The surface this binder covers is an exposed strand edge with a hydrophobic sheet face beside it, bordered by an acidic helix and a lysine-bearing loop. It belongs to a P-II family nitrogen regulator.

Target sequence: MEPKGYVLFIVLSNAKNLKTVLKCLKSFNITGATVMDSVGSANLYSMDDIYIPMIASSMRNLDYSSTHGKTVFSVIKDEDTVLKVMDKIEHALNIDIKNLGKGIMFTVPIYSMKGLIEHQ

Starting minibinder, 90 residues: SEIRDVIEELASIFLDAFRAAGITNPTVEISELDDNSARATIRDEDGKFLARASITIDDGDDEFQDEVSQARKAARIAVEIIKAIAEESS

This is the structural model for those sequences.
């Protein structure tokens, strides 16, 4: 069974690195990214095939409010692209060592688009 | 190192979630990228990519325990998403 895409999550302990992450995403023409904090926001969504509100609702249910950092997530359909994006973000965060580009990043495969696209 | 302990914990959480989702014999490859960074790559038994997790933390930092707590919260998010995907696939 082949994944239909991947959800990329980037959890930043320090909001200073948000610009760096967003620049990396933009460099791969990824225009649909959601930035969340303790209250959650889906205002940056622009991808037609993916339903960000369902993902954001799941994240709010996990009591994300205790962090002062930012969570960025985006859906990327191509495996090669998501791995290159992760490599670039890893590199960019390590270059900013004086502020320690601290964060956690992971992917989750998507096998069905109905659970994300149609929000039924 | 403490960074290695953290990435191994995250990998274990992902492996358990994939097994519960019906993935047979998932494997993990752990790489320590430098003193502050580690990566876990998870594949199915055929070598197909499933997930990758990366962590960048300074284990000598005053904020280290807060960052470990964030890593655990992120892993819980990932588990919930994997469970939801598995339920829709069944």
């Amino acid at each position: 069974m082949e994944p239909k895409g991947y959800v990329l999550f980037i959890v930043l302990s320090n909001a200073k690195n948000l610009k760096t992450v967003l620049k990396c995403l933009k460099s791969f023409n990824i225009t649909g990214a959601t930035v969340m904090d303790s209250v959650g926001s889906a205002n940056l969504y622009s991808m037609d095939d993916i339903y960000i509100p369902m993902i954001a609702s799941s994240m709010r249910n996990l009591d994300y409010s205790s962090t002062h950092g930012k969570t960025v997530f985006s859906v990327i359909k191509d495996e090669d692209t998501v791995l290159k994006v992760m490599d670039k973000i890893e590199h960019a965060l390590n270059i900013d060592i004086k502020n320690l580009g601290k964060g956690i990043m992971f992917t989750v495969p998507i096998y069905s688009m109905k659970g994300l696209i149609e929000h039924q | 190192s403490e960074i290695r302990d953290v990435i191994e914990e995250l990998a274990s959480i992902f492996l358990d979630a994939f097994r519960a989702a019906g993935i047979t014999n998932p494997t993990v490859e752990i790489s320590e990228l430098d003193d502050n960074s580690a990566r876990a790559t998870i594949r199915d038994e055929d070598g197909k990519f499933l997930a990758r997790a990366s962590i960048t933390i300074d284990d000598g930092d005053d904020e280290f325990q807060d960052e470990v707590s964030q890593a655990r919260k992120a892993a819980r998010i990932a588990v919930e998403i994997i469970k939801a995907i598995a339920e829709e696939s069944s």

All structures and outcomes here come from computation, not from measured affinities.

The binder's third strand pairs with the backbone of target G103, M105 and T107, while its second helix lies across target I104, F106 and V108. Each variant is made from, and compared with, the best design so far, called the template. Substitutions carry forward only when a variant becomes the template.

Problem: Binder Q70, in the second helix, rests against target T67. Is the Q70F variant worth synthesizing for tighter binding?

Solution: Probably not; predicted binding looks unchanged. The ring meets target V11 instead, apparently trading one contact for another of similar value.

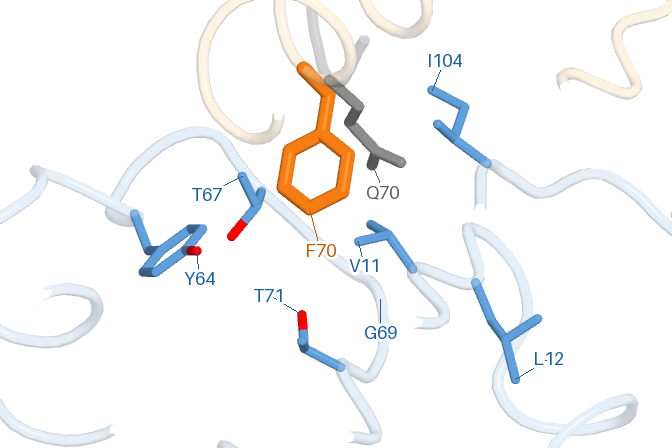
Q70F near target V11 and T67, with the old side chain gray, the new one orange and target residues blue. Here and below, any dashes link polar atoms that lie close in one sampled model; a bond that most other predictions lack is treated as absent in the text.

Problem: Binder L50, in the third strand, grazes target Y6, T107, P109 and Y111. Weaker or stronger: the binder with L50I?

Solution: Neither, by prediction. Isoleucine settles against target P109 and probably serves the same hydrophobic role as leucine.

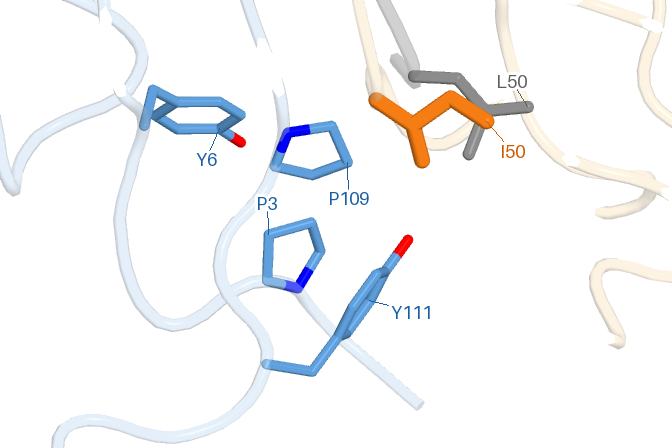
L50I beside target Y6, P109 and Y111.

Problem: Binder loop residue F49 contacts target Y6, E79 and L83, and strand residue I55 contacts target I104. Does F49Y with I55D leave binding intact?

Solution: No, predicted binding is severely impaired. Both positions keep their partners, and the tyrosine adds a hydrogen bond to target T107. A charge against hydrophobic target I104 is a plausible cost, but neither substitution is tested alone.

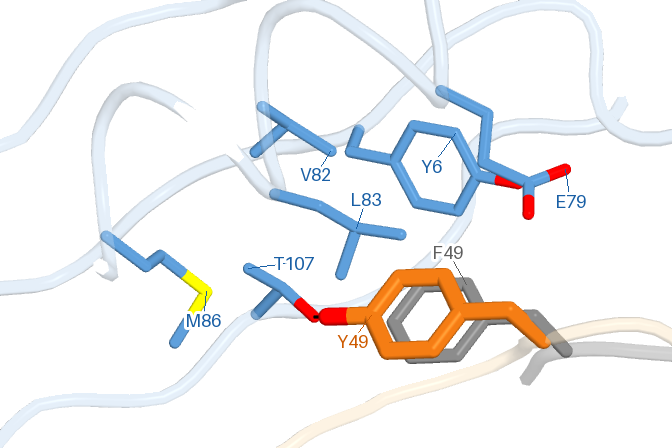
F49Y among target Y6, E79, L83 and T107.

Problem: Binder I82, in the second helix, sits on target V108. Does I82R confer improved recognition of the target?

Solution: No, modelled recognition worsens greatly. Arginine only brushes target P109, and binder I81 also loses target V108. This hydrophobic patch seems ill suited to a long, charged side chain.

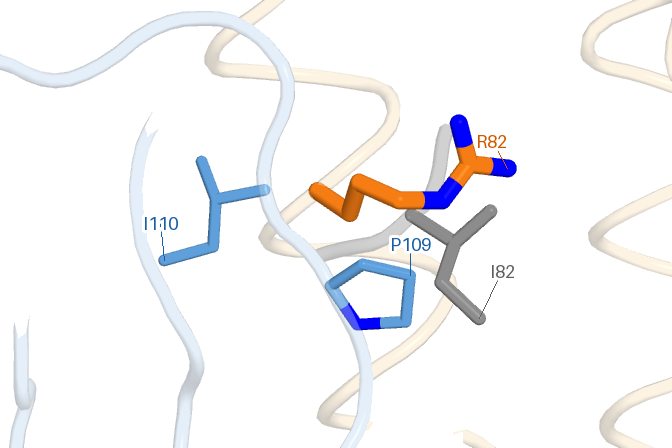
I82R near target P109 and I110, with the old binder laid onto the new pose.

Problem: Binder helix residues I81 and I82 share target V108, and I81 also reaches target F9. With I81K and I82R, is binding tightened or loosened?

Solution: Loosened, the prediction says. Neither new residue holds a steady contact, the binder shifts, and salt bridges to target E90 and K102 are lost. Removing hydrophobic anchors is the likely cause.

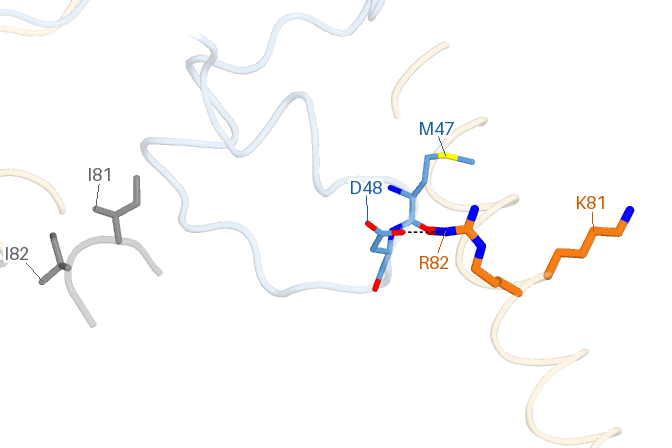
I81K and I82R with target M47 and D48, the old binder overlaid on the new pose.

Problem: Binder R39, in the second strand, forms salt bridges with target D87 and E90. How does R39E affect recognition?

Solution: Predicted recognition suffers. Glutamate puts a negative charge near target E90, presumably turning attraction into repulsion, and binder R52 loses its own bridge to that residue.

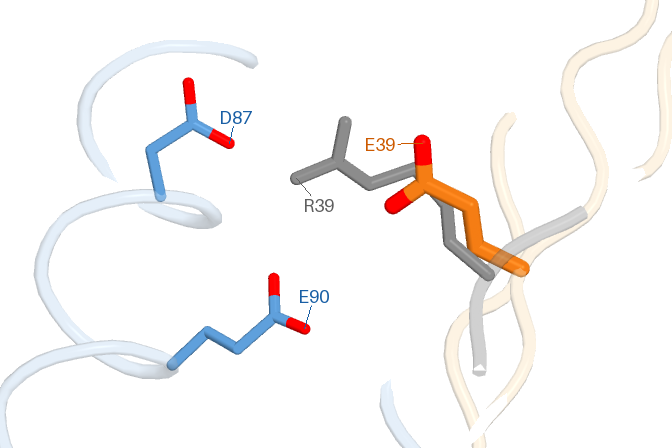
R39E facing target D87 and E90.

Problem: Binder S54, in the third strand, hydrogen-bonds to target E90 and the backbone of target M105. Is S54N worth synthesizing for tighter binding?

Solution: Likely yes; predicted binding improves, and this variant becomes the template. Asparagine keeps both bonds and also packs against target M105. Its extra reach may outweigh the loss of the bridge between binder R52 and target E90.

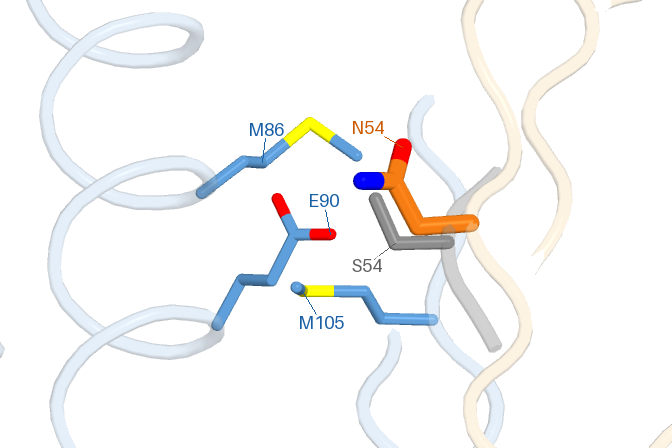
S54N beside target M86, E90 and M105.

Problem: Binder loop residue K48 skims target M1, E2 and P3, while strand residue A53 touches target F106. Weaker or stronger: the binder with K48V and A53I?

Solution: Stronger, as computed, so both join S54N in the template. The pose shifts, valine contacts target E2, and isoleucine spans target I104 and F106. Fuller coverage of the hydrophobic face may help, though the credit cannot be divided.

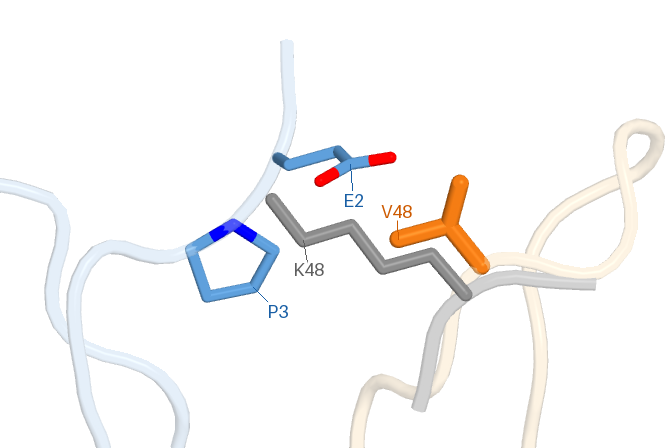
K48V near target E2 and P3, with the old binder laid onto the new pose.

Problem: Binder A78, in the second helix, lies against target F106. Does A78E leave binding intact?

Solution: No, predicted binding falls sharply. The binder moves, and glutamate lands against target F9. Burying a carboxylate among aromatic rings probably strips away its water with little in return.

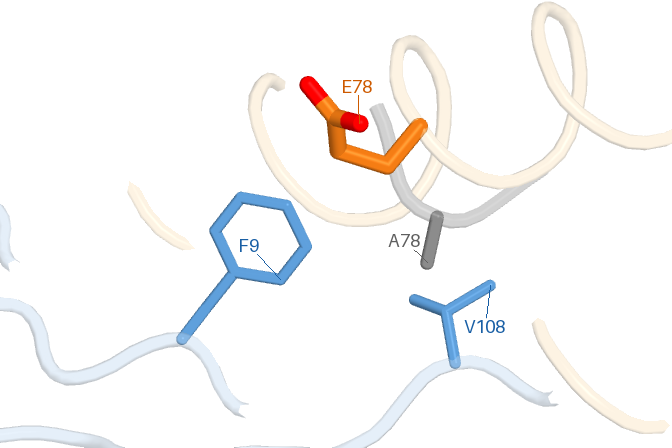
A78E near target F9 and V108, with the old binder laid onto the new pose.

Problem: On the same helix, binder A71 lightly touches target I104, and binder A78 meets target F106. Does A71G with A78R improve recognition?

Solution: No, computed recognition is far worse, and no reliable bound arrangement emerges. Glycine may destabilize the helix, and arginine may not fit where alanine does.

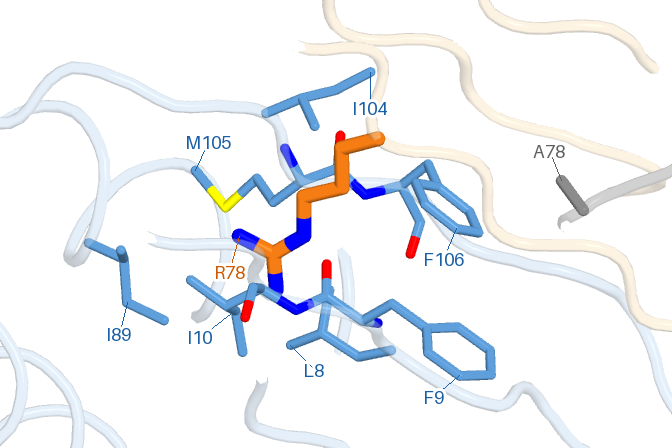
A78R overlaid on the earlier design's pose, near target F9, I104 and F106.

Problem: Binder L10, in the first helix, grazes target I104, and binder Q70 now only skims target T67. With L10I and Q70F, is binding tightened or loosened?

Solution: Loosened, in the model. Isoleucine has no stable target contact, while phenylalanine again finds target V11. The earlier neutrality of Q70F casts suspicion on L10I, although the template has since changed.

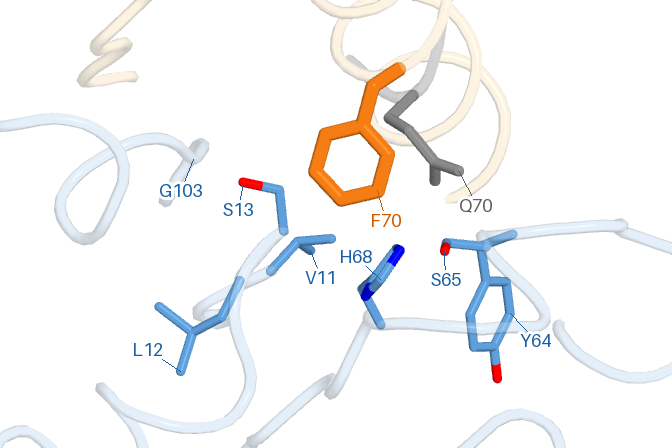
Q70F near target V11, S13 and Y64.

Problem: Binder F49 nestles among target Y6, E79 and L83. What does F49W do to recognition?

Solution: Predicted recognition suffers badly. Tryptophan keeps those partners and adds target V82 and T107, but binder S37 loses its hydrogen bond to target N94. The larger ring may disturb how the binder sits elsewhere.

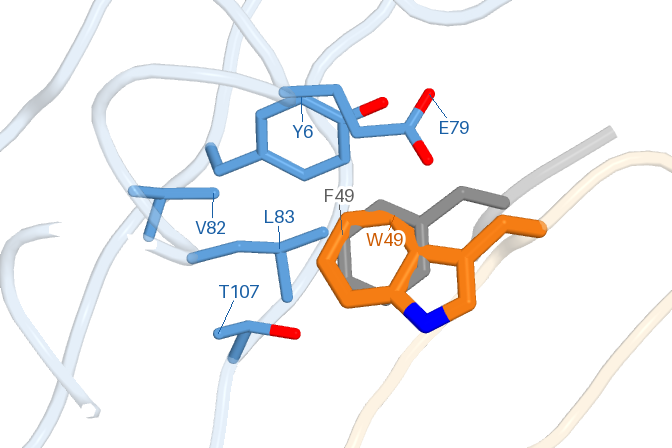
F49W among target Y6, E79, V82, L83 and T107.

Problem: Binder L50 lightly contacts target Y6, T107, V108, P109 and Y111. Is L50D worth synthesizing for tighter binding?

Solution: No, it is expected to bind far worse, and it cannot be placed on the target with confidence. Since isoleucine is tolerated, this position probably needs hydrophobic character, perhaps for the binder's own fold.

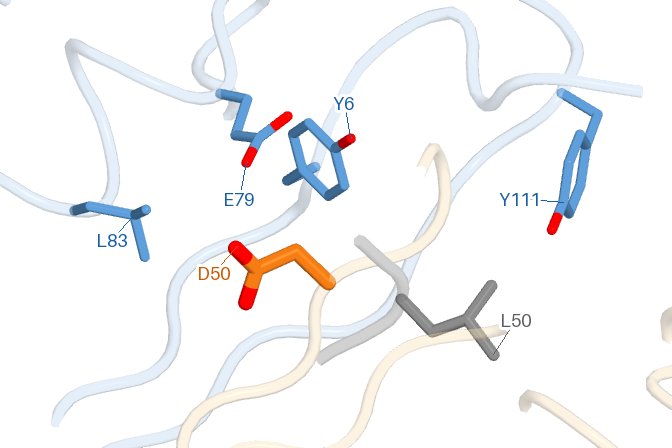
L50D overlaid on the earlier design's pose, near target Y6, E79 and Y111.

Problem: In the binder's second helix, A74 touches target I104, and I77 touches target S58, M59 and L62. Weaker or stronger: the binder with A74Y and I77H?

Solution: Weaker, by prediction. Tyrosine adds target V11 and L62, and histidine hydrogen-bonds to target S58. These gains do not explain the decline; crowding or burial of a polar ring might.

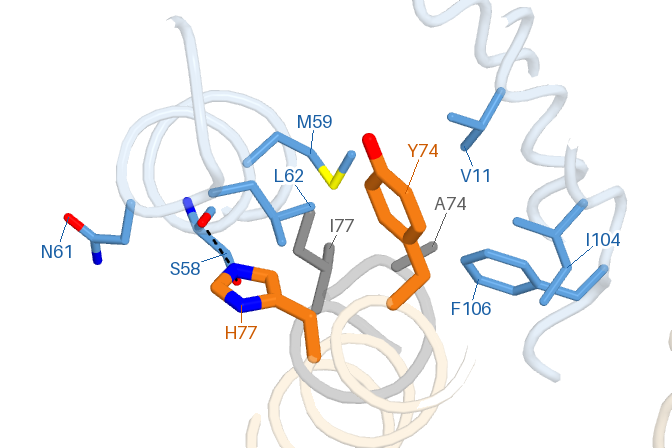
A74Y and I77H near target V11, S58, L62 and I104.

Problem: Binder strand residue I55 now just brushes target G103 and I104, and helix residue R76 grazes target L62. Does I55Y with R76M leave binding intact?

Solution: No, modelled binding is impaired. Tyrosine leans on target I104, and methionine finds no lasting partner. The contacts offer no clear cause.

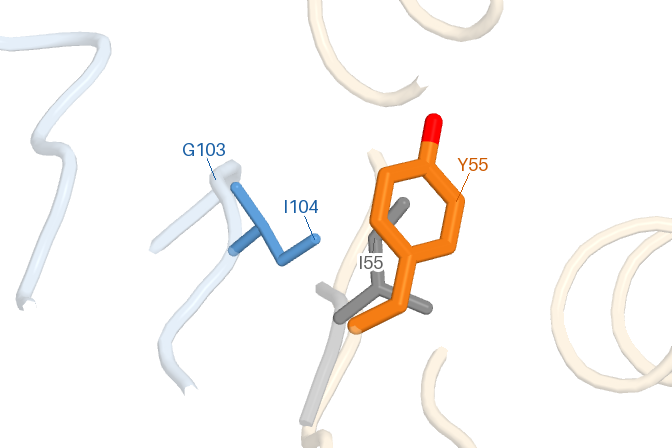
I55Y beside target G103 and I104.

Problem: Binder E67, in the second helix, forms a salt bridge with target K102. Does E67D confer improved recognition?

Solution: No; predicted recognition is essentially unaffected. Aspartate keeps the bridge, suggesting that either acid can reach the flexible lysine.

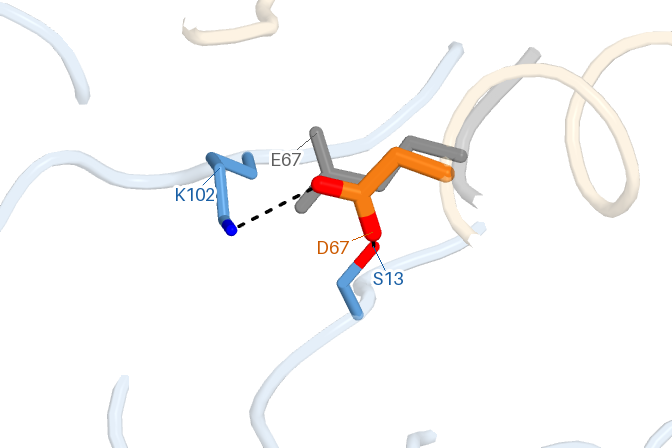
E67D near target S13 and K102.

Problem: Binder I53 covers target I104 and F106, while loop residue D58 skims target L100 and K102. With I53M and D58M, is binding tightened or loosened?

Solution: Greatly loosened, as computed. Binder M53 keeps only target F106, and binder M58 meets target N99 and K102. Losing a branched, strand-favoring side chain may matter, as may losing an acid near the lysine.

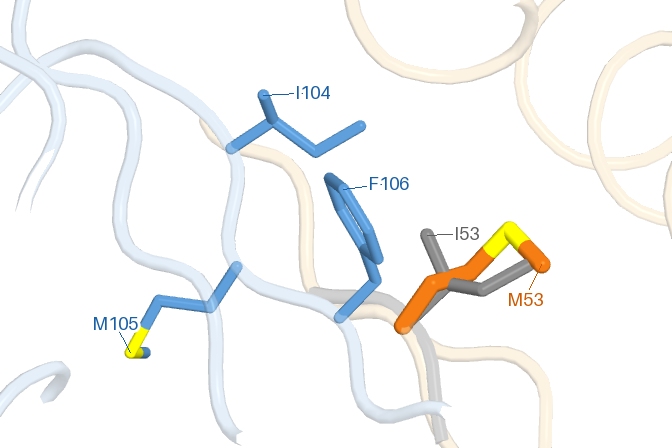
I53M beside target I104, M105 and F106.

Problem: Binder F49 contacts target Y6, E79 and L83, and binder E88, late in the second helix, hydrogen-bonds to target Y51. How do F49L and E88D affect recognition?

Solution: Predicted recognition looks essentially the same. Leucine retains the packing, with added backbone hydrogen bonds to target Y6 and E79, while aspartate only grazes target I50 and Y51. An aromatic ring seems dispensable here.

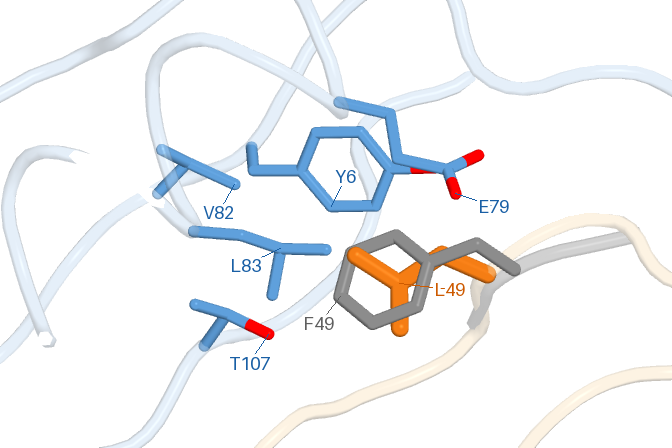
F49L among target Y6, E79 and L83.

Problem: Binder F49 occupies that same site, and binder A78 faces target F106. Is F49M with A78F worth synthesizing for tighter binding?

Solution: No, it is predicted to bind worse. Methionine keeps target Y6, E79 and L83, and the new phenylalanine touches target F106 and V108. Bulk at binder position 78 may be the trouble, consistent with the other substitutions there, but this pair does not isolate it.

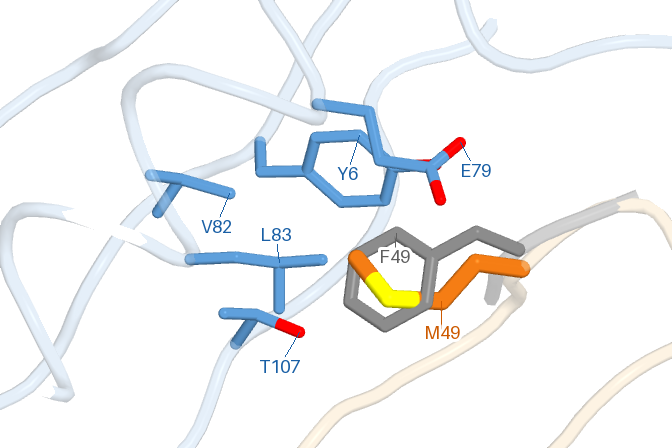
F49M among target Y6, E79 and L83.

The best design overall carries K48V, A53I and S54N. It is predicted to be far better than the start, with a confidently modelled interface.

Final sequence: SEIRDVIEELASIFLDAFRAAGITNPTVEISELDDNSARATIRDEDGVFLARINITIDDGDDEFQDEVSQARKAARIAVEIIKAIAEESS

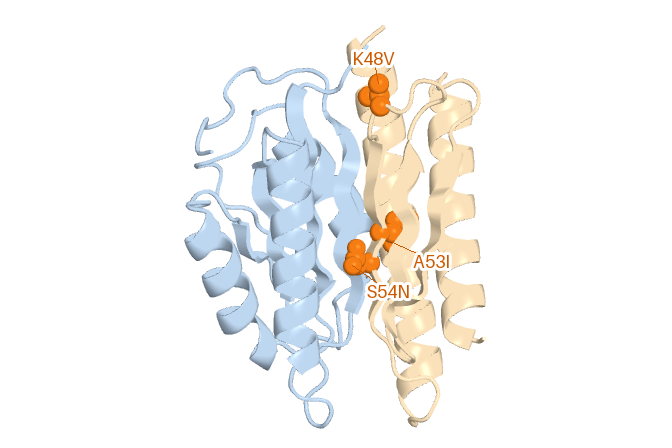
The final complex, with the target pale blue, the binder pale orange and the K48V, A53I and S54N side chains as orange spheres.

The predictions favor a binder that pairs its strand with target G103, M105 and T107 and covers the adjoining face with well-fitted hydrophobic side chains. On the binder, that means asparagine at 54, between target E90 and M105, and isoleucine at 53, supported only together with valine at 48. Binder position 50 suits leucine or isoleucine, 49 suits phenylalanine or apparently leucine, and the helix does best with small A78 against target F106 and nonpolar I81 and I82 against target V108. At the rim, the models favor complementary charges: binder R39 toward the acidic helix, and an acid at binder position 67 near target K102.

They disfavor charge at binder positions 50, 78 and 82, an acid at 39, and tryptophan at 49. Paired substitutions also suggest caution with bulky rings at binder positions 55, 74 and 78, where added contact comes with weaker predicted binding.